A tyrosine stood out at this binding site, on a strand just beyond a greasy turn, with two phenylalanines and a second tyrosine close by. It belonged to the target, an FeS cluster biogenesis domain-containing protein from Eubacteriaceae bacterium, and the binder was a nanobody. All structures and changes in binding described here came from a computer model's assessment of predicted interfaces, not from measurements.

Target sequence: MNINISQQTNDYLKKKNINCLTLNMVIAGSGDLSGCAIPQVNYEEPSDKNRYYHTLVNNINVFIHKSAIEDDIKLEFVLRKFLFYTYVDVEGIKIL

Starting nanobody: QVKLEESGGGSVQTGGSLRLTCAASGRTFSIIATGWFRQAPGKEREFVSGISWSGDSTGYADSVKGRFTISRDNAKNTVDLQMNSLKPEDTAIYYCAAHVKTLSGGRFYLDNYWGQGTQVTVSS

Predicted complex (target, then binder):
Amino acid sequence: MNINISQQTNDYLKKKNINCLTLNMVIAGSGDLSGCAIPQVNYEEPSDKNRYYHTLVNNINVFIHKSAIEDDIKLEFVLRKFLFYTYVDVEGIKIL
Amino acid sequence: QVKLEESGGGSVQTGGSLRLTCAASGRTFSIIATGWFRQAPGKEREFVSGISWSGDSTGYADSVKGRFTISRDNAKNTVDLQMNSLKPEDTAIYYCAAHVKTLSGGRFYLDNYWGQGTQVTVSS
């Protein structure tokens, strides 16, 4: 398992005093993606921690929902912007 | 797959107030952020306000700060724009837009969806 946080993301998390990244896989409720798991990142520790792989990356508590984990998985947390809104996203999740 | 419908537009006098609502249906949990844009006759569409799906982040164009307030209601799956102290220059068609994560070919992509727009007219 390889979990990276991009430099831009590290800088953003430090600036905002954020010390947690949680990766969830959320099931789509309707439409063309119904039944598909969609990756979602937030900055809160999960309440049900036993469903997550937990590790420390650059002093950031990273929680990965076990449903996102595959053999030889490589994940990278990246910084994205949409107009006023800056958020952390994840790359490396593939659904077949 | 995401459908956006605006409501609450209309005519009001200078200094008046209106509240716009954007109702989303479909895959609303795949929405990353929702925003309001406006386009006056003969002008380019411009950003007005936006809010993240979590509600933790909001943004406003300088021309509307202090007069407009964006909010969301998860129970109703709506995003509202409260517009106070309206001026004639606020006259425009107001569009709701959503920044969305989509899935194609086993990969996730970012995309935007737009509503049909609602007219706001502010008379002197």

Residues are numbered sequentially along each chain, not by an antibody scheme. That tyrosine, target Tyr85, initially met the binder's CDR1 and CDR2 loops. CDR3 reached target Phe82, Tyr87 and Asp89 and a hydrophobic patch around Ile38. Each trial mutated the best binder so far, called the reference, and was compared with it.

Trial 1 changed phenylalanine 29 to leucine and glycine 106 to leucine. The phenylalanine had rested on target Gly29, and the glycine had shared a backbone hydrogen bond with target Ile95. The pair was predicted to be neutral and was not kept. Leu29 made a backbone hydrogen bond to target Gln40, while Leu106 retained its bond and added packing on Ile95, so gains and losses may have cancelled.

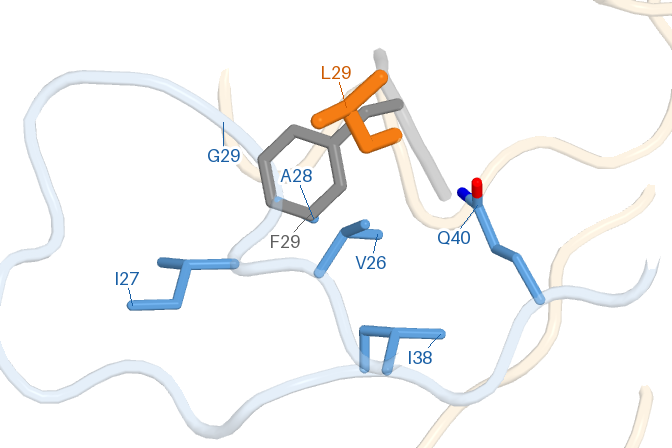
Phenylalanine 29 (gray, old) to leucine (orange, new), with target residues including Gly29, Ile38 and Gln40 in blue. Here and below, any dashes link polar atoms that lie close in one sampled model; a bond that most other predictions lack is treated as absent in the text.

Trial 2 combined serine 57 to threonine with histidine 99 to arginine. The serine had touched target Tyr85, and the histidine had lain against target Phe82 and Tyr87, hydrogen-bonding to the latter. Predicted affinity was far lower, and no reliable pose emerged. A long, charged arginine may fit poorly against those rings, though neither mutation was tested alone.

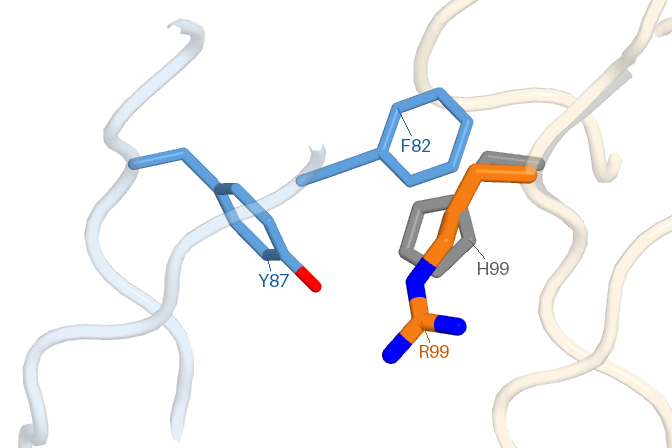
Histidine 99 to arginine, beside target Phe82 and Tyr87.

In trial 3, leucine 110 to phenylalanine altered a CDR3 residue that leaned on target Arg80. This was predicted to impair binding. The complex could not be modelled with confidence, so it is only an inference that a rigid ring fitted less well than leucine.

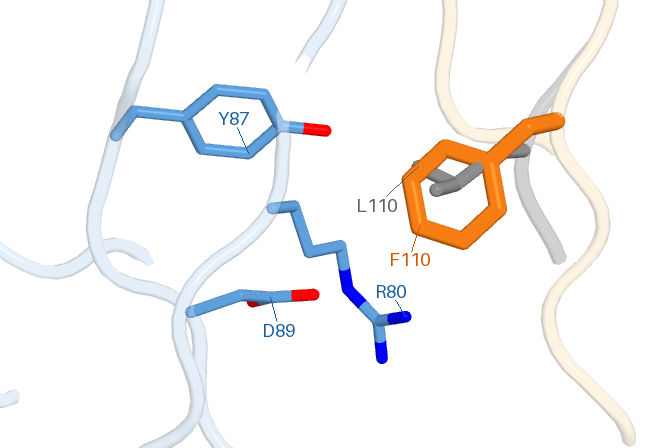
Leucine 110 to phenylalanine, with target Arg80, Tyr87 and Asp89.

Trial 4 changed isoleucine 51 to methionine, at a CDR2 position that only grazed target Phe84. Predicted affinity hardly moved, and the reference stayed. Methionine was equally peripheral, which probably explains the result, although some packing was exchanged elsewhere.

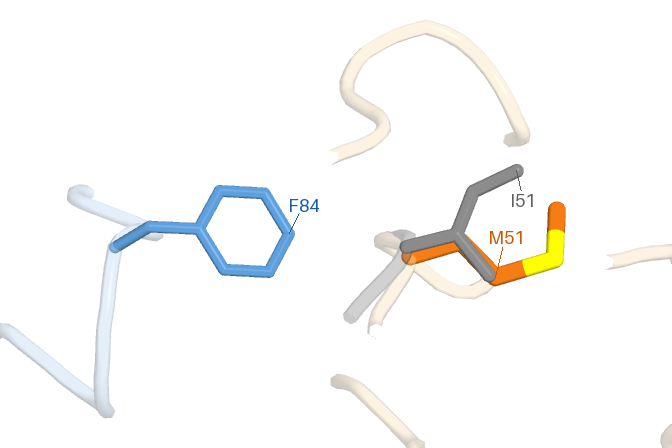
Isoleucine 51 to methionine, near target Phe84.

Trial 5 paired serine 52 to threonine with histidine 99 to glutamine. The serine had sat against target Tyr85, the histidine against target Phe82 and Tyr87. The variant was expected to be a much weaker binder and had no dependable pose. Glutamine can hydrogen-bond but lacks histidine's flat ring, and threonine adds a branch beside Tyr85; either could have been responsible.

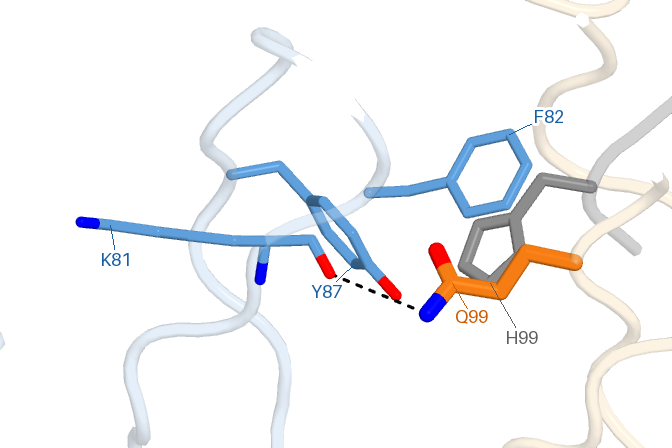
Histidine 99 to glutamine, with target Lys81, Phe82 and Tyr87.

Trial 6 mutated serine 54 to leucine, where CDR2 had made no consistent contact. It was predicted to improve binding and became the reference. Leu54 packed against target Asn42, and binder Asp56 now lay on target Tyr85 and hydrogen-bonded to it. The longer side chain probably anchored CDR2, outweighing losses elsewhere that included the backbone bond to target Ile95.

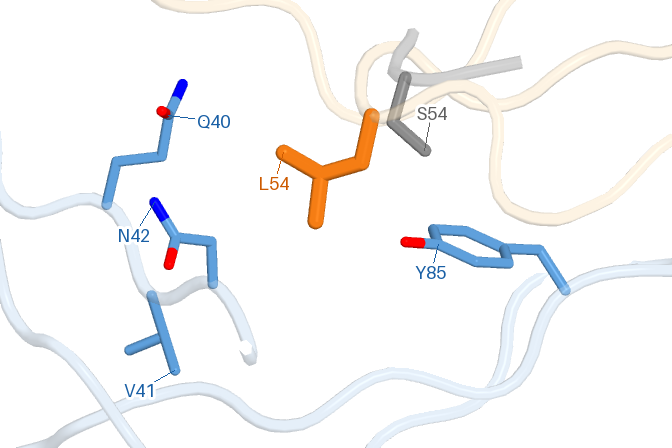
Serine 54 to leucine, with target Gln40, Val41, Asn42 and Tyr85.

Trial 7 introduced threonine 28 to asparagine and phenylalanine 108 to tyrosine. The threonine had skimmed target Ala28, Gly29 and Ile38, while the ring had nestled among target Ile38, Pro39, Ile93 and Ile95. Predicted affinity was higher, and both mutations were carried forward. Asn28 hydrogen-bonded to the backbone of target Cys36, and Tyr108 to that of Ala37 while preserving the ring's packing. Satisfying exposed backbone groups plausibly helped, but the credit could not be divided.

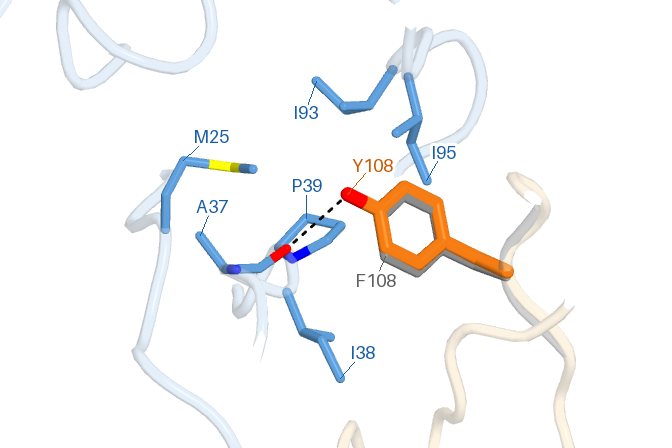
Phenylalanine 108 to tyrosine, among target Ala37, Ile38, Pro39, Ile93 and Ile95.

Trial 8 changed glycine 26 to methionine and arginine 27 to threonine. The glycine had brushed target Gly29 and Ser30, and the arginine had hydrogen-bonded to the backbone of target Ser34. Together they were predicted to be strongly deleterious. Neither new residue made much contact, and binder Phe29 lost its packing and backbone bond with target Gly29, suggesting that CDR1 had been unsettled.

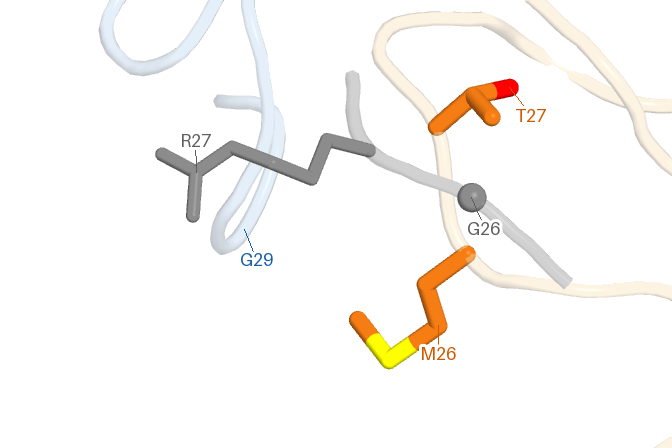
Arginine 27 to threonine and glycine 26 to methionine near target Gly29, with the old binder laid onto the new pose.

In trial 9, leucine 110 to tryptophan again replaced the side chain lying on target Arg80. This was predicted to impair binding severely. Trp110 still met Arg80 and even hydrogen-bonded to target Asp89, but binder Lys101 lost packing on target Pro39, as did binder Tyr108 on target Ile93. Together with the phenylalanine result, this suggested that aromatic bulk here disturbed CDR3.

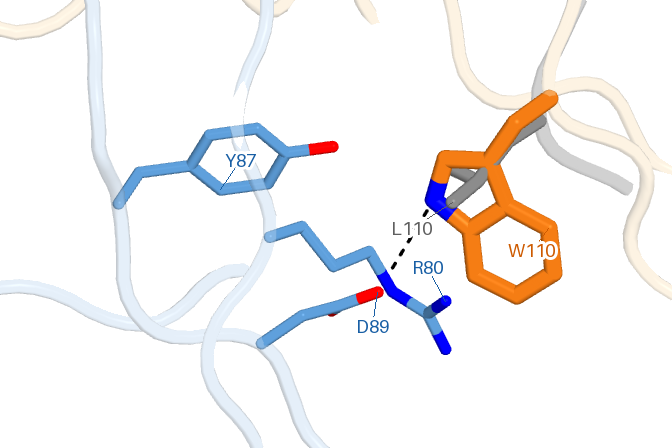
Leucine 110 to tryptophan, with target Arg80, Tyr87 and Asp89.

Trial 10 joined tryptophan 53 to leucine with asparagine 112 to tyrosine. The old residues had made only glancing contact with target Gln40 and Phe82, respectively. A far weaker binder was expected, with no trustworthy pose. Such light contacts did not explain so large a loss.

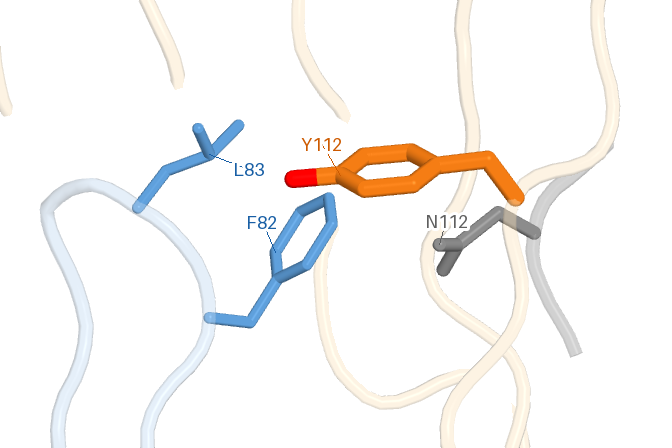
Asparagine 112 to tyrosine near target Phe82 and Leu83, with the variant laid onto the earlier design's pose.

Trial 11 made one mutation, serine 52 to glutamine, at a residue in contact with target Tyr85. Predicted affinity was much lower, and the binder could not be placed reliably. The space beside that ring may admit only a small side chain, consistent with trial 5.

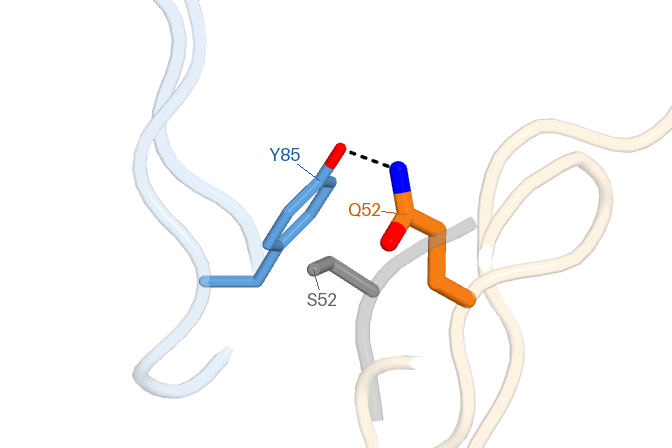
Serine 52 to glutamine, beside target Tyr85.

Trial 12 combined tyrosine 108 to phenylalanine with asparagine 112 to tyrosine. Tyr108 had bonded to the backbone of target Ala37 from the hydrophobic patch, and Asn112 had scarcely reached target Phe82. The combination was predicted to be highly deleterious. Tyr112 packed against Phe82, but the Ala37 bond vanished, the pose shifted, and CDR1 lost contacts with target Gly29 and Tyr85. The missing hydroxyl, the added bulk or both may have contributed.

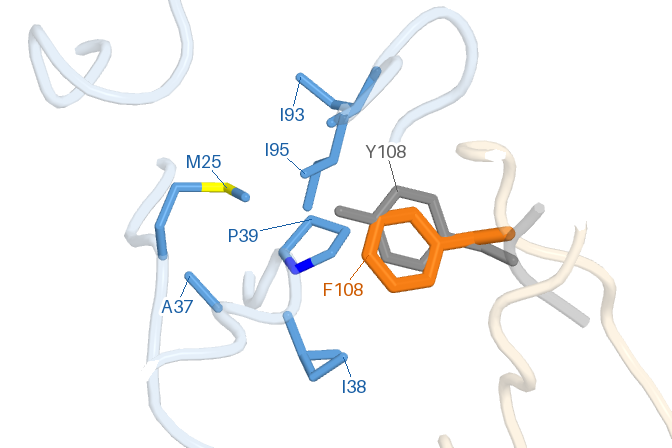
Tyrosine 108 to phenylalanine, among target Ala37, Ile38, Pro39, Ile93 and Ile95.

Trial 13 changed serine 57 to tryptophan and glycine 59 to methionine. The serine had contacted target Phe84 and Tyr85, whereas the glycine had hardly reached Phe84. The pair was predicted to be beneficial and entered the reference. Trp57 lay against both rings, Met59 met Phe84, and binder Ala33 gained contact with Tyr85. Between them, the larger side chains probably buried more of this aromatic surface.

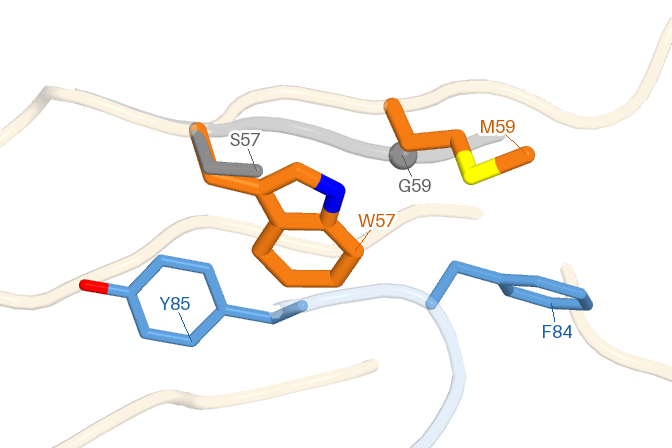
Serine 57 to tryptophan and glycine 59 to methionine, with target Phe84 and Tyr85.

Trial 14 brought together phenylalanine 29 to serine and serine 52 to tryptophan. Binder Phe29 had held target Gly29 through packing and a backbone bond, and Ser52 had adjoined target Tyr85. Binding was predicted to be greatly impaired, and no convincing pose was found. Crowding at position 52 would fit the earlier trials, although losing the CDR1 ring may also have mattered.

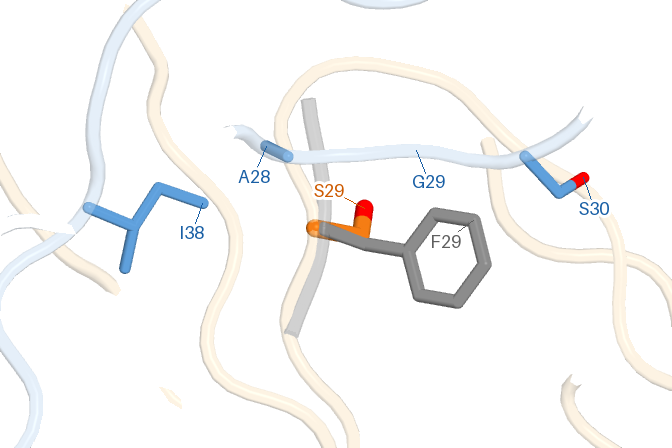
Phenylalanine 29 to serine near target Ala28, Gly29, Ser30 and Ile38, with the variant laid onto the earlier design's pose.

Trial 15 mutated serine 30 to isoleucine and threonine 102 to arginine. The serine had rested on target Ile38, which the threonine only brushed. Predicted affinity was essentially unchanged, so neither was kept. Ile30 spread across target Val26, Ile38 and Gln40, while Arg102 stayed marginal. The contacts did not reveal why the extra packing brought no gain.

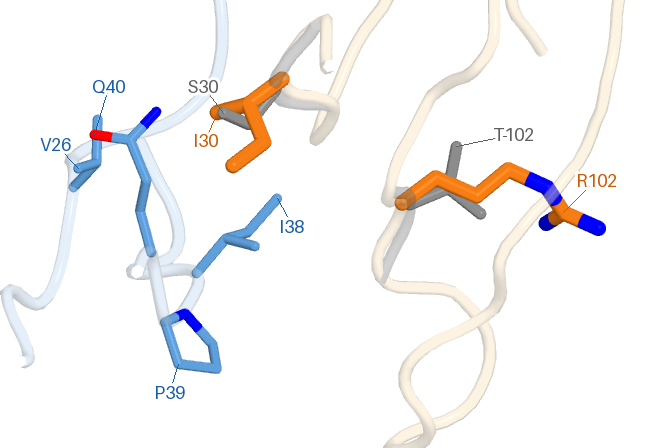
Serine 30 to isoleucine and threonine 102 to arginine, with target Val26, Ile38, Pro39 and Gln40.

Trial 16 repeated serine 30 to isoleucine, beside target Ile38, now with aspartate 111 to glutamate, at a position lacking any stable contact. This was predicted to be neutral, and the reference stood. Ile30 touched target Val26, Ala28, Ile38 and Gln40, and Glu111 remained unengaged. Position 30 thus appeared to tolerate a larger side chain without profiting from it.

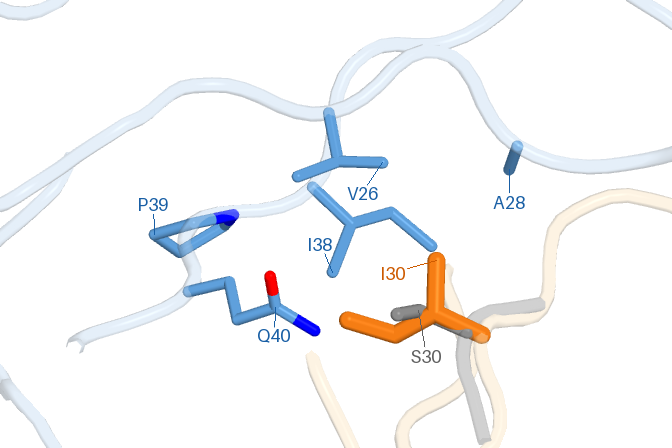
Serine 30 to isoleucine, with target Val26, Ala28, Ile38 and Gln40.

Trial 17 changed isoleucine 32 to phenylalanine and leucine 54 to glutamine. The isoleucine had pressed against target Tyr85 and Tyr87, the leucine against target Asn42. The result was expected to be a much weaker binder. Phe32 contacted Tyr87 and target Gln40 but no longer Tyr85, while Gln54 kept Asn42 and bonded to the backbone of target Val41. Lost Tyr85 packing or the cost of burying a polar amide could have outweighed the new bond.

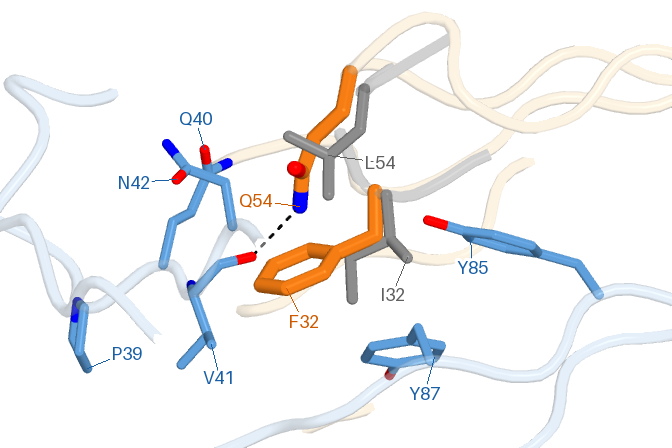
Leucine 54 to glutamine and isoleucine 32 to phenylalanine, with target Gln40, Val41, Asn42, Tyr85 and Tyr87.

The best design overall came from trial 13 and carried Asn28, Leu54, Trp57, Met59 and Tyr108. Its predicted affinity was far higher than that of the starting nanobody, and its interface was modelled with confidence.

Final sequence: QVKLEESGGGSVQTGGSLRLTCAASGRNFSIIATGWFRQAPGKEREFVSGISWLGDWTMYADSVKGRFTISRDNAKNTVDLQMNSLKPEDTAIYYCAAHVKTLSGGRYYLDNYWGQGTQVTVSS

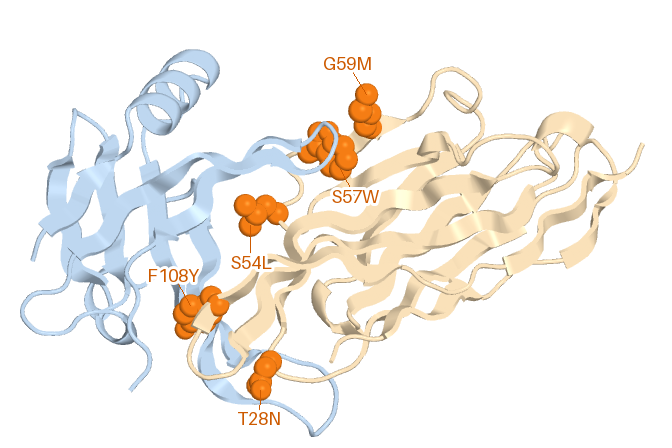
The whole final complex, with the target pale blue, the binder pale orange and the side chains that differ from the start as orange spheres.

The predictions favored a binder that covered the target's aromatic stretch from Phe82 to Tyr87. Large hydrophobic side chains at binder positions 57 and 59, tested together, suited target Phe84 and Tyr85, alongside a small serine at 52 and a hydrogen-bonding aspartate at 56. Binder Ile32 and His99 held target Tyr87, and leucine at 54 extended the interface to target Asn42. Around target Ile38, the favored combination was tyrosine at 108 with asparagine at 28, both bonding to the target's backbone, while binder Lys101 kept its salt bridge with target Asp89.

The predictions argued against enlarging binder Ser52 or placing an aromatic ring at 110. Less certainly, because the mutations came in pairs, they also disfavored replacing binder His99, altering Gly26 with Arg27 or Ile32 with Leu54, and putting tyrosine at 112. An added contact or hydrogen bond was no assurance of better predicted binding, particularly when established packing was lost in exchange.